# Fitting a nanobody to a DUF2489 domain

How does a binder cover greasy side chains while accommodating the charges beside them? This site on a DUF2489 domain-containing protein from Myxococcales mixes leucines and an isoleucine with acids and arginines, across helices and loops.

Target: MAEVPPTIRMQLCIEDVLRNRVPLFDGVERLLGISEQVPELARDRDLRKLAELLAQVEHLPIGAARAHWQREALHRVDRELMELERRHQDAVFYACRRLQDALGRLLA

Starting nanobody: QVQLVETGGGLVQAGGSLRLSCAASGNIPTIDFMGWYRQAPGKQRELVAAIFLSGTINYADSVQGRFTISRDNAKNAVYLQMNSLTPEDTAVYFCNAILYVPGSYDRYYNYWGQGTQVTVSS

Computed backbone of the complex, before any changes:
């Protein structure tokens, strides 16, 4: 597959989340997807926490699911999504920063 | 299209220092990840040092405190200052650069240099 180690790809994704370069839960979803390729993190509590937080917003149009929604519906539900992002941002950032430490220790 | 050009390798006595340089050629955006890998004969390639655009730095345990990575974002260049070298540092050192595309499904451009030999004699 790709030559880039999944641990480095996770760190790049975390950088996007922490710098607000992607919507919060779009970033979390991508990070969790990459993490499936890192067996050393299979039982990581911060990844489990991120999965729990993502599950709370999966009823809303995040990521690719947005293409199935009408524009007026998106305007209404995007207020709820923004509020949930604000509500959970600190927990996501905390988990991401702890993951950065773990990834630094895995090196490669 | 993009080429990474490494310089600074060579032969040095144990305890000595070398400074590796790597610059990306071409008209490309600032690179998100730049790093150095090394490969000794009969061994797998290993990450030595990495620096992200954010300033986050990672070092392999074996070089922590002896090597310093830095970057020049305007030049898309990365440097590795290697101090207190030992024969165990003998390897081909490879420059690596990754341009990560935000918002894509885990897409990136991955660039490698041709490698530069570092030989540390006792």
């Amino acid at each position: 597959m790709a030559e880039v180690p999944p641990t480095i790809r996770m760190q790049l994704c975390i950088e996007d989340v922490l710098r607000n370069r992607v919507p919060l839960f779009d970033g979390v979803e991508r990070l969790l997807g990459i993490s499936e390729q890192v067996p050393e993190l299979a039982r990581d509590r911060d990844l489990r926490k991120l999965a729990e937080l993502l599950a709370q917003v999966e009823h809303l149009p995040i990521g690719a699911a947005r293409a199935h929604w009408q524009r007026e519906a998106l305007h209404r539900v995007d207020r709820e999504l923004m509020e949930l992002e604000r509500r959970h941002q600190d927990a996501v950032f905390y988990a991401c920063r702890r993951l950065q430490d773990a990834l630094g220790r895995l090196l490669a | 299209q993009v080429q990474l050009v490494e310089t600074g390798g060579g032969l040095v006595q144990a305890g000595g220092s070398l400074r590796l340089s790597c610059a990306a050629s071409g008209n490309i955006p600032t690179i998100d990840f730049m790093g150095w890998y090394r490969q000794a004969p009969g061994k797998q390639r290993e990450l030595v040092a990495a620096i992200f655009l954010s300033g986050t730095i990672n070092y392999a345990d074996s070089v922590q405190g002896r090597f310093t990575i830095s970057r020049d974002n305007a030049k898309n260049a990365v440097y590795l200052q290697m101090n207190s070298l030992t024969p165990e540092d003998t390897a081909v050192y490879f420059c690596n650069a990754i341009l990560y595309v935000p918002g894509s499904y885990d897409r990136y451009y991955n660039y490698w240099g041709q490698g530069t030999q570092v030989t540390v004699s006792s």

All structures and outcomes here are computed rather than measured, and may be mistaken. Numbering is sequential along each chain, not an antibody scheme. Each design mutates the current lead, initially the starting nanobody.

## Design 1: F52H

Q: The binder's Phe52, in CDR2, rests against target Gln11, Leu12 and Glu15. Does F52H favour or disfavour binding?

A: It strongly disfavours predicted binding. No reliable pose emerges. Histidine's smaller, polar ring probably covers this helix less well.

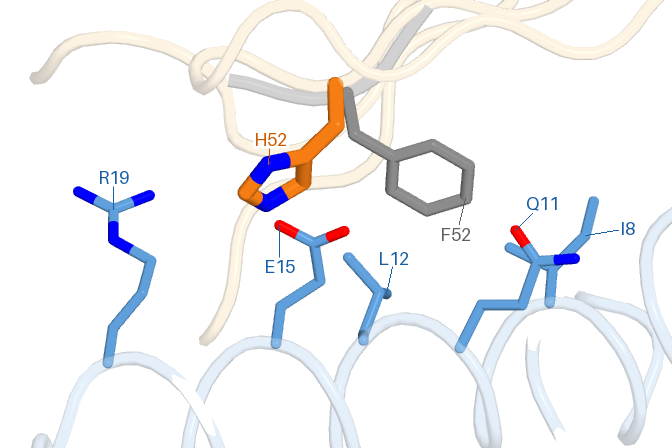
F52H on the earlier pose near target Gln11, Leu12 and Glu15, with the old side chain gray, the new orange and target residues blue. The close-ups each come from a single predicted structure, whose polar contacts are dashed; the text follows the consensus of the predictions, so the two can differ.

## Design 2: F52M and D106G

Q: Binder Phe52 covers the helix, while CDR3's Asp106 forms a salt bridge with target Arg9. Do F52M and D106G undermine the current lead?

A: Yes, severely, by prediction. The binder cannot be confidently placed. Losing the ring, the charge or both could be responsible.

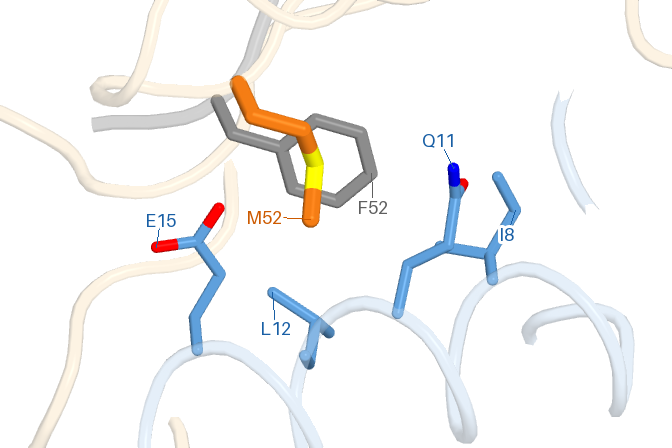
F52M near target Ile8, Gln11, Leu12 and Glu15.

## Design 3: G103F and N110Y

Q: In CDR3, Gly103 has no lasting target contact, and Asn110 meets target Val4. Do G103F and N110Y make a better or worse binder?

A: A far worse predicted binder, with no dependable pose. Tyrosine might crowd Val4, or replacing glycine might distort the loop.

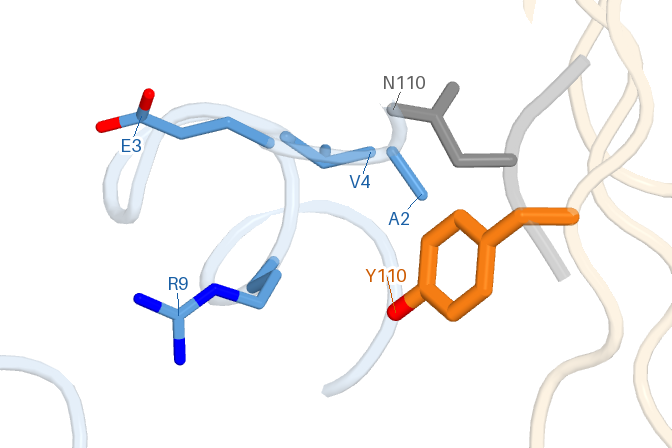
N110Y near target Glu3, Val4 and Arg9.

## Design 4: F52I and Y108F

Q: Binder Phe52 lies over target Leu12, and CDR3's Tyr108 against target Val4 and Arg9. Is the design with F52I and Y108F better, worse or the same?

A: Far worse, the prediction says, and its pose is uncertain. Replacing Phe52 is a plausible cause, but the missing tyrosine hydroxyl is not tested separately.

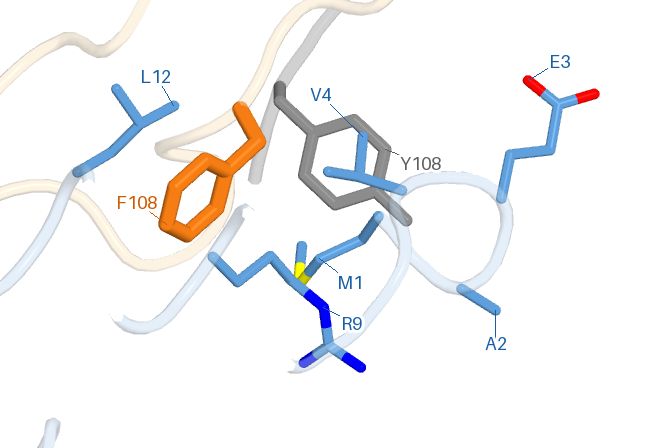
Y108F near target Val4, Arg9 and Leu12.

## Design 5: Y108V

Q: Binder Tyr108 reaches target Val4 and Arg9. Would Y108V outcompete the current lead?

A: Plausibly not; the models look evenly matched. Valine keeps only Val4, but binder Tyr100 gains hydrogen bonds to target Asp16 and the Leu12 backbone, and binder Pro102 meets target Arg21, perhaps compensating. The lead stays.

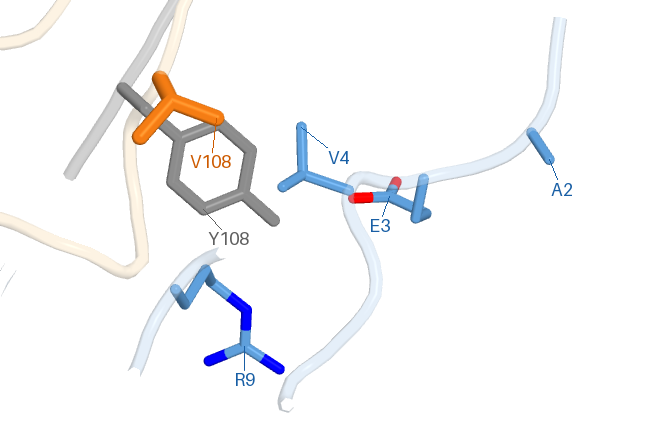
Y108V near target Val4 and Arg9.

## Design 6: G103E

Q: Binder Gly103 makes no stable target contact. Is G103E an improvement?

A: No, it is predicted to be on par. Glutamate finds no partner either, probably remaining in solvent, though binder Tyr108 now reaches target Leu12. The lead stays.

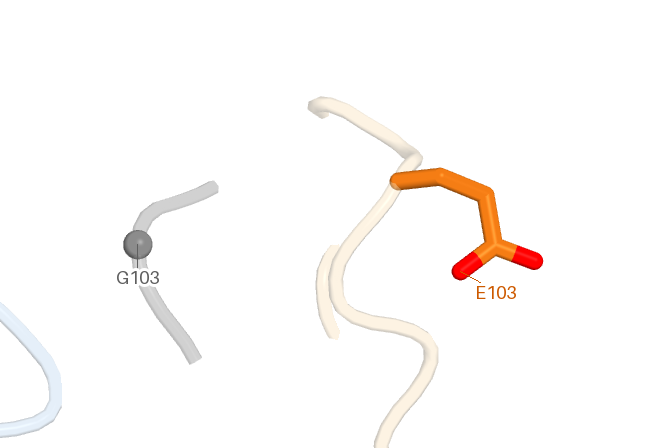
G103E, with the old binder laid onto the new pose and no target residue close enough to draw.

## Design 7: D32S and G103D

Q: CDR1's Asp32 pairs with target Arg21, while binder Gly103 has no partner. Do D32S and G103D favour binding?

A: They leave predicted binding about level, so the lead stays. Serine grazes target Leu12, and Asp103 remains unengaged. Binder Phe52, Ile98 and Tyr108 gain contacts with target Leu107, Ile8 and Leu12, respectively, perhaps offsetting the lost salt bridge.

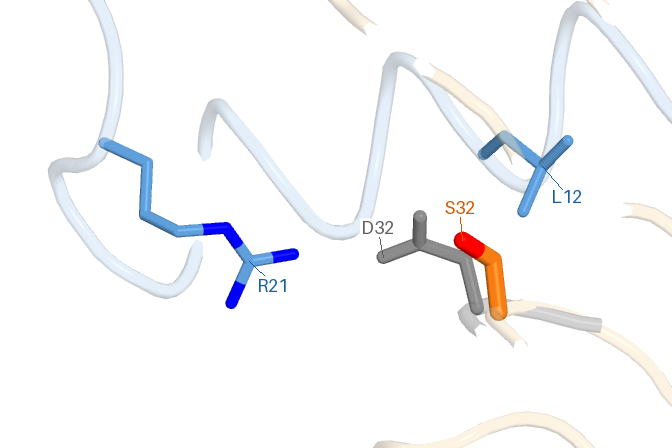
D32S near target Leu12 and Arg21.

## Design 8: I98M and Y100F

Q: In CDR3, Ile98 contacts target Val4, and Tyr100 contacts target Leu12. Do I98M and Y100F undermine the current lead?

A: Yes, predicted binding weakens. The pose shifts: Met98 spans Val4 and Leu12, while Phe100 moves to target Asp16 and Arg21. Binder Thr56 loses its hydrogen bond to target Glu15, and binder Tyr108 trades target Val4 and Arg9 for Leu12 and Asp16. The rearrangement may cost more than it gains, but neither mutation is isolated.

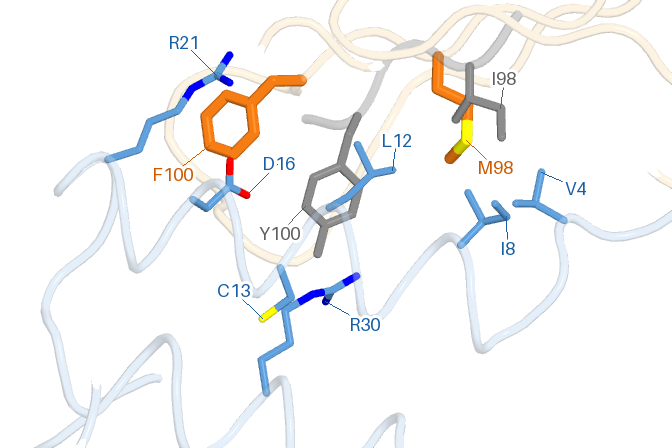
I98M and Y100F near target Val4, Leu12, Asp16 and Arg21.

## Design 9: F33P and S104K

Q: CDR1's Phe33 covers target Ile8, and CDR3's Ser104 skims target Arg30. Do F33P and S104K make a better or worse binder?

A: A much worse one, as modelled, lacking a trustworthy pose. Proline removes a ring and constrains the backbone, while lysine may repel Arg30; either could matter.

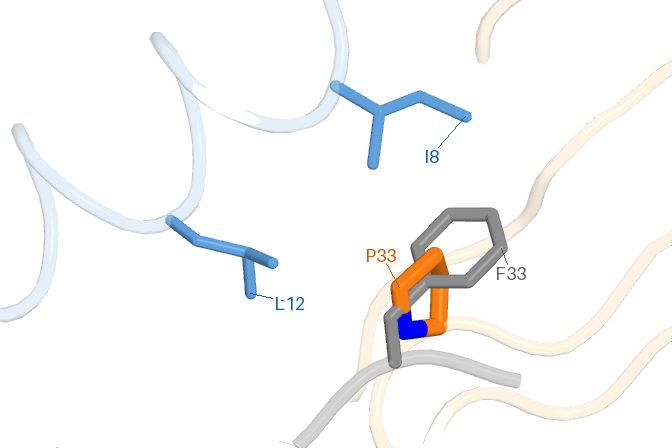
F33P near target Ile8 and Leu12.

## Design 10: Y105F

Q: CDR3's Tyr105 has no persistent target contact. Is Y105F better, worse or the same?

A: About the same in prediction, so the lead stays. Phenylalanine brushes target Arg30, binder Tyr100 hydrogen-bonds to target Asp16, and binder Tyr108 reaches target Leu12. The removed hydroxyl seems dispensable.

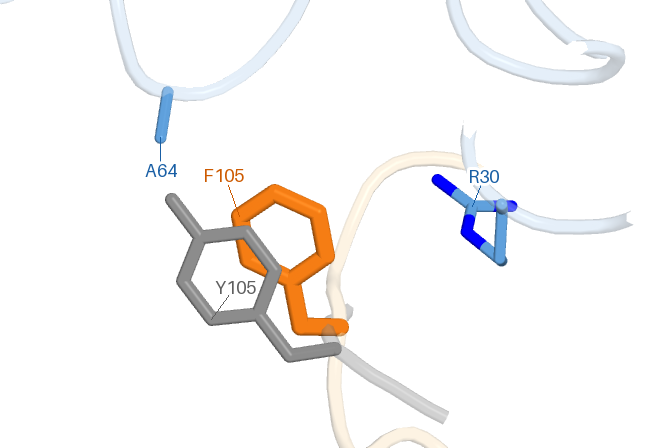
Y105F near target Arg30 and Ala64.

## Design 11: I98F

Q: Binder Ile98 sits against target Val4. Would I98F outcompete the current lead?

A: No, it is expected to lose badly. No convincing pose forms. The ring may be too bulky for a space that suits compact, branched isoleucine.

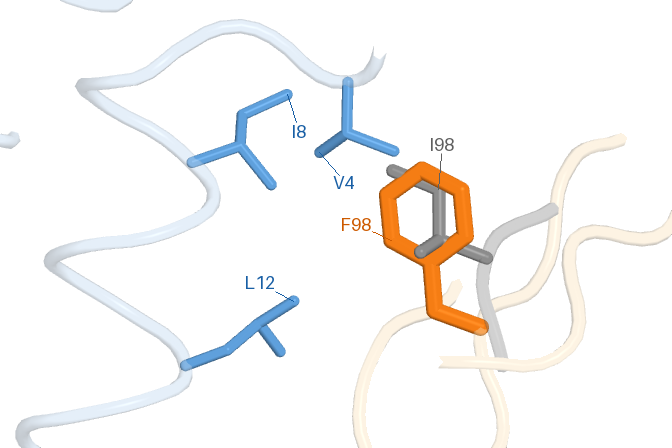
I98F near target Val4, Ile8 and Leu12.

## Design 12: V101I

Q: CDR3's Val101 has no regular target partner. Is V101I an improvement?

A: No, it is computed to be on par, and the lead stays. Binder Tyr105 gains a backbone hydrogen bond to target Arg30, but the extra carbon apparently has nothing to cover.

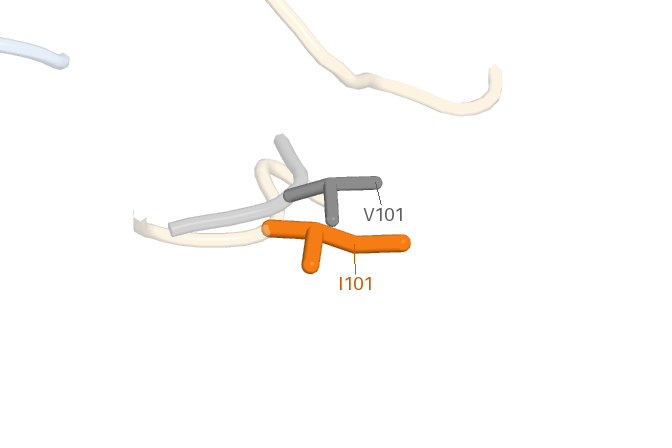
V101I, with no target residue close enough to draw.

## Design 13: F52N

Q: Binder Phe52 spans target Gln11, Leu12 and Glu15. Does F52N favour or disfavour binding?

A: It sharply disfavours modelled binding, leaving the pose unresolved. A small amide probably cannot replace the broad nonpolar face over Leu12.

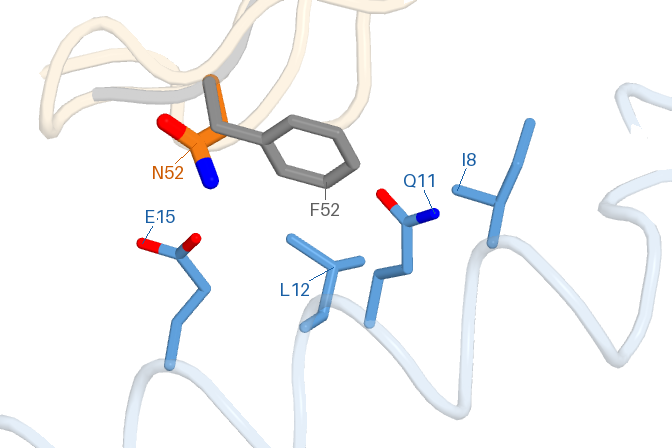
F52N on the earlier pose near target Gln11, Leu12 and Glu15.

## Design 14: Y108I

Q: Binder Tyr108 leans on target Val4 and Arg9. Does Y108I undermine the current lead?

A: No, it is predicted to keep pace, and the lead stays. Isoleucine retains both contacts, suggesting that a ring is optional. Binder Tyr100 hydrogen-bonds to target Asp16, and binder Pro102 meets target Asp16 and Arg21.

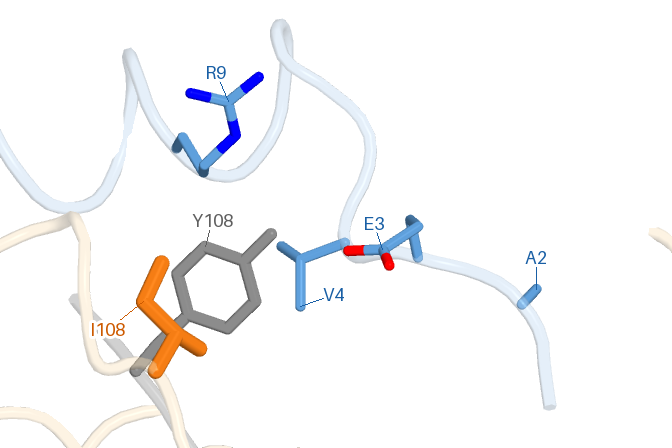
Y108I near target Val4 and Arg9.

## Design 15: G103D and Y108H

Q: Binder Gly103 is unengaged, while Tyr108 touches target Val4 and Arg9. Do G103D and Y108H make a better or worse binder?

A: A better predicted binder, and both mutations carry forward. Asp103 stays unengaged, but the pose shifts and His108 meets target Met1 and Leu12. Binder Ile98 also reaches Met1, and binder Phe52 adds target Ile8. This nonpolar contact may outweigh binder Thr56 losing its hydrogen bond to target Glu15 and binder Asp32 approaching the like-charged target Asp16. Neither mutation earns sole credit.

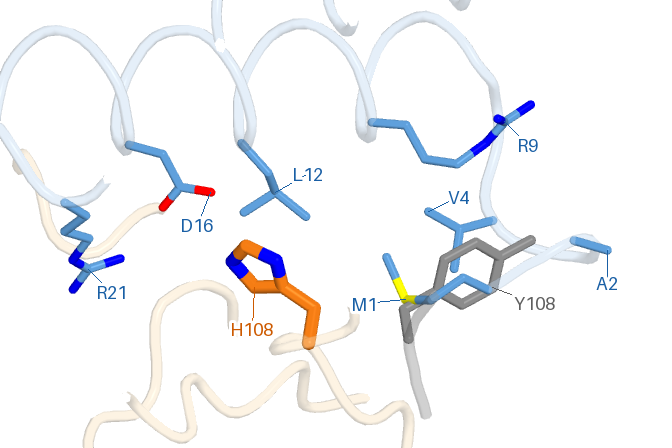
Y108H near target Met1, Val4, Arg9 and Leu12.

## Design 16: Y105F

Q: Binder Tyr105 also lacks a firm contact in the current lead. Is Y105F better, worse or the same here?

A: Much the same by computation, so it is not kept. Phenylalanine is equally unengaged, and the hydrogen bond from framework Trp112 to target Glu3 disappears at little apparent cost.

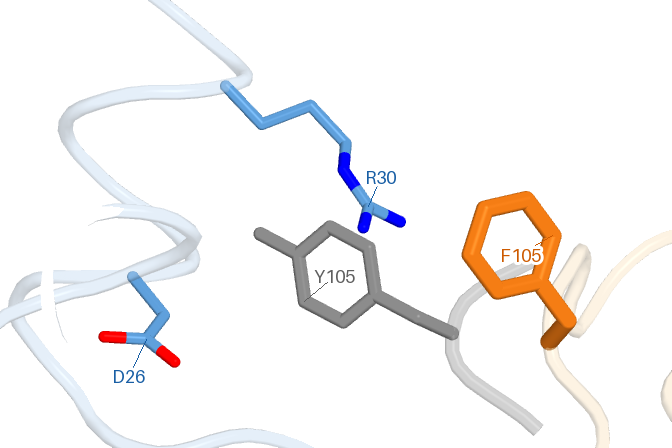
Y105F near target Asp26 and Arg30.

## Design 17: D32L

Q: Binder Asp32 bridges to target Arg21 while lying near target Asp16. Would D32L outcompete the current lead?

A: No, it is predicted to lose heavily. Leucine only grazes target Leu12, Asp16 and Arg21. Binder His108 gains a hydrogen bond to Asp16, but binder Leu53 loses target Arg19, and binder Asn110 loses its hydrogen bond to target Glu3. Since serine is tolerated in design 7, greasy bulk among charges may matter beyond the missing salt bridge.

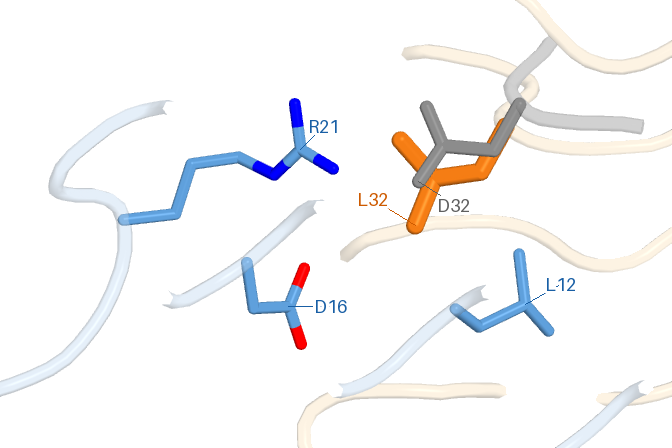
D32L near target Leu12, Asp16 and Arg21.

## Design 18: T56I

Q: CDR2's Thr56 now only skims target Gln11 and Glu15. Is T56I an improvement?

A: Yes, a predicted improvement, and it is kept. Isoleucine lightly touches both, plus target Gln100. With threonine's hydrogen bond already gone, extra nonpolar surface may help, though such faint contacts hardly explain the gain.

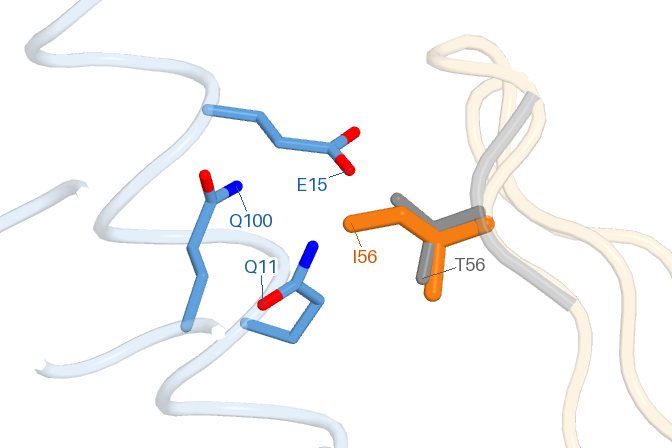
T56I near target Gln11, Glu15 and Gln100.

## What this target wants

The best design combines T56I, G103D and Y108H, and is predicted to bind far better than the start.

Final nanobody: QVQLVETGGGLVQAGGSLRLSCAASGNIPTIDFMGWYRQAPGKQRELVAAIFLSGIINYADSVQGRFTISRDNAKNAVYLQMNSLTPEDTAVYFCNAILYVPDSYDRHYNYWGQGTQVTVSS

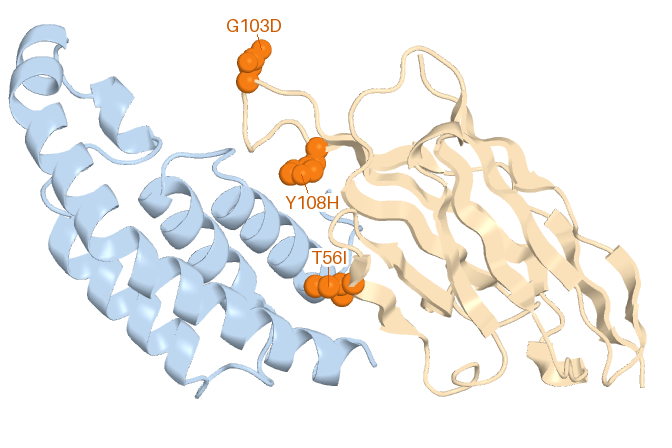
The final complex, with the target pale blue, the binder pale orange and mutated side chains as orange spheres.

The predictions favor a nonpolar core: binder Phe52 across target Ile8, Gln11, Leu12 and Glu15, Phe33 against target Ile8, and Ile98 against target Met1, Val4 and Leu12. Binder Leu53, Asn58 and Tyr100 extend the contact to target Arg19, Leu107 and Arg21, respectively.

Polar partners surround that core: binder Asp32 for target Arg21, Ser54 for target Glu15, and Asn110 and Trp112 for target Glu3. The models also favor isoleucine at binder position 56 and His108, beside target Met1, together with Asp103. Binder positions 101 and 105 tolerate the conservative changes tried.

The predictions argue against replacing the binder's Phe52, especially with polar residues, putting a bulky ring at 98, or placing leucine at 32, where a small polar or acidic side chain appears to fit best.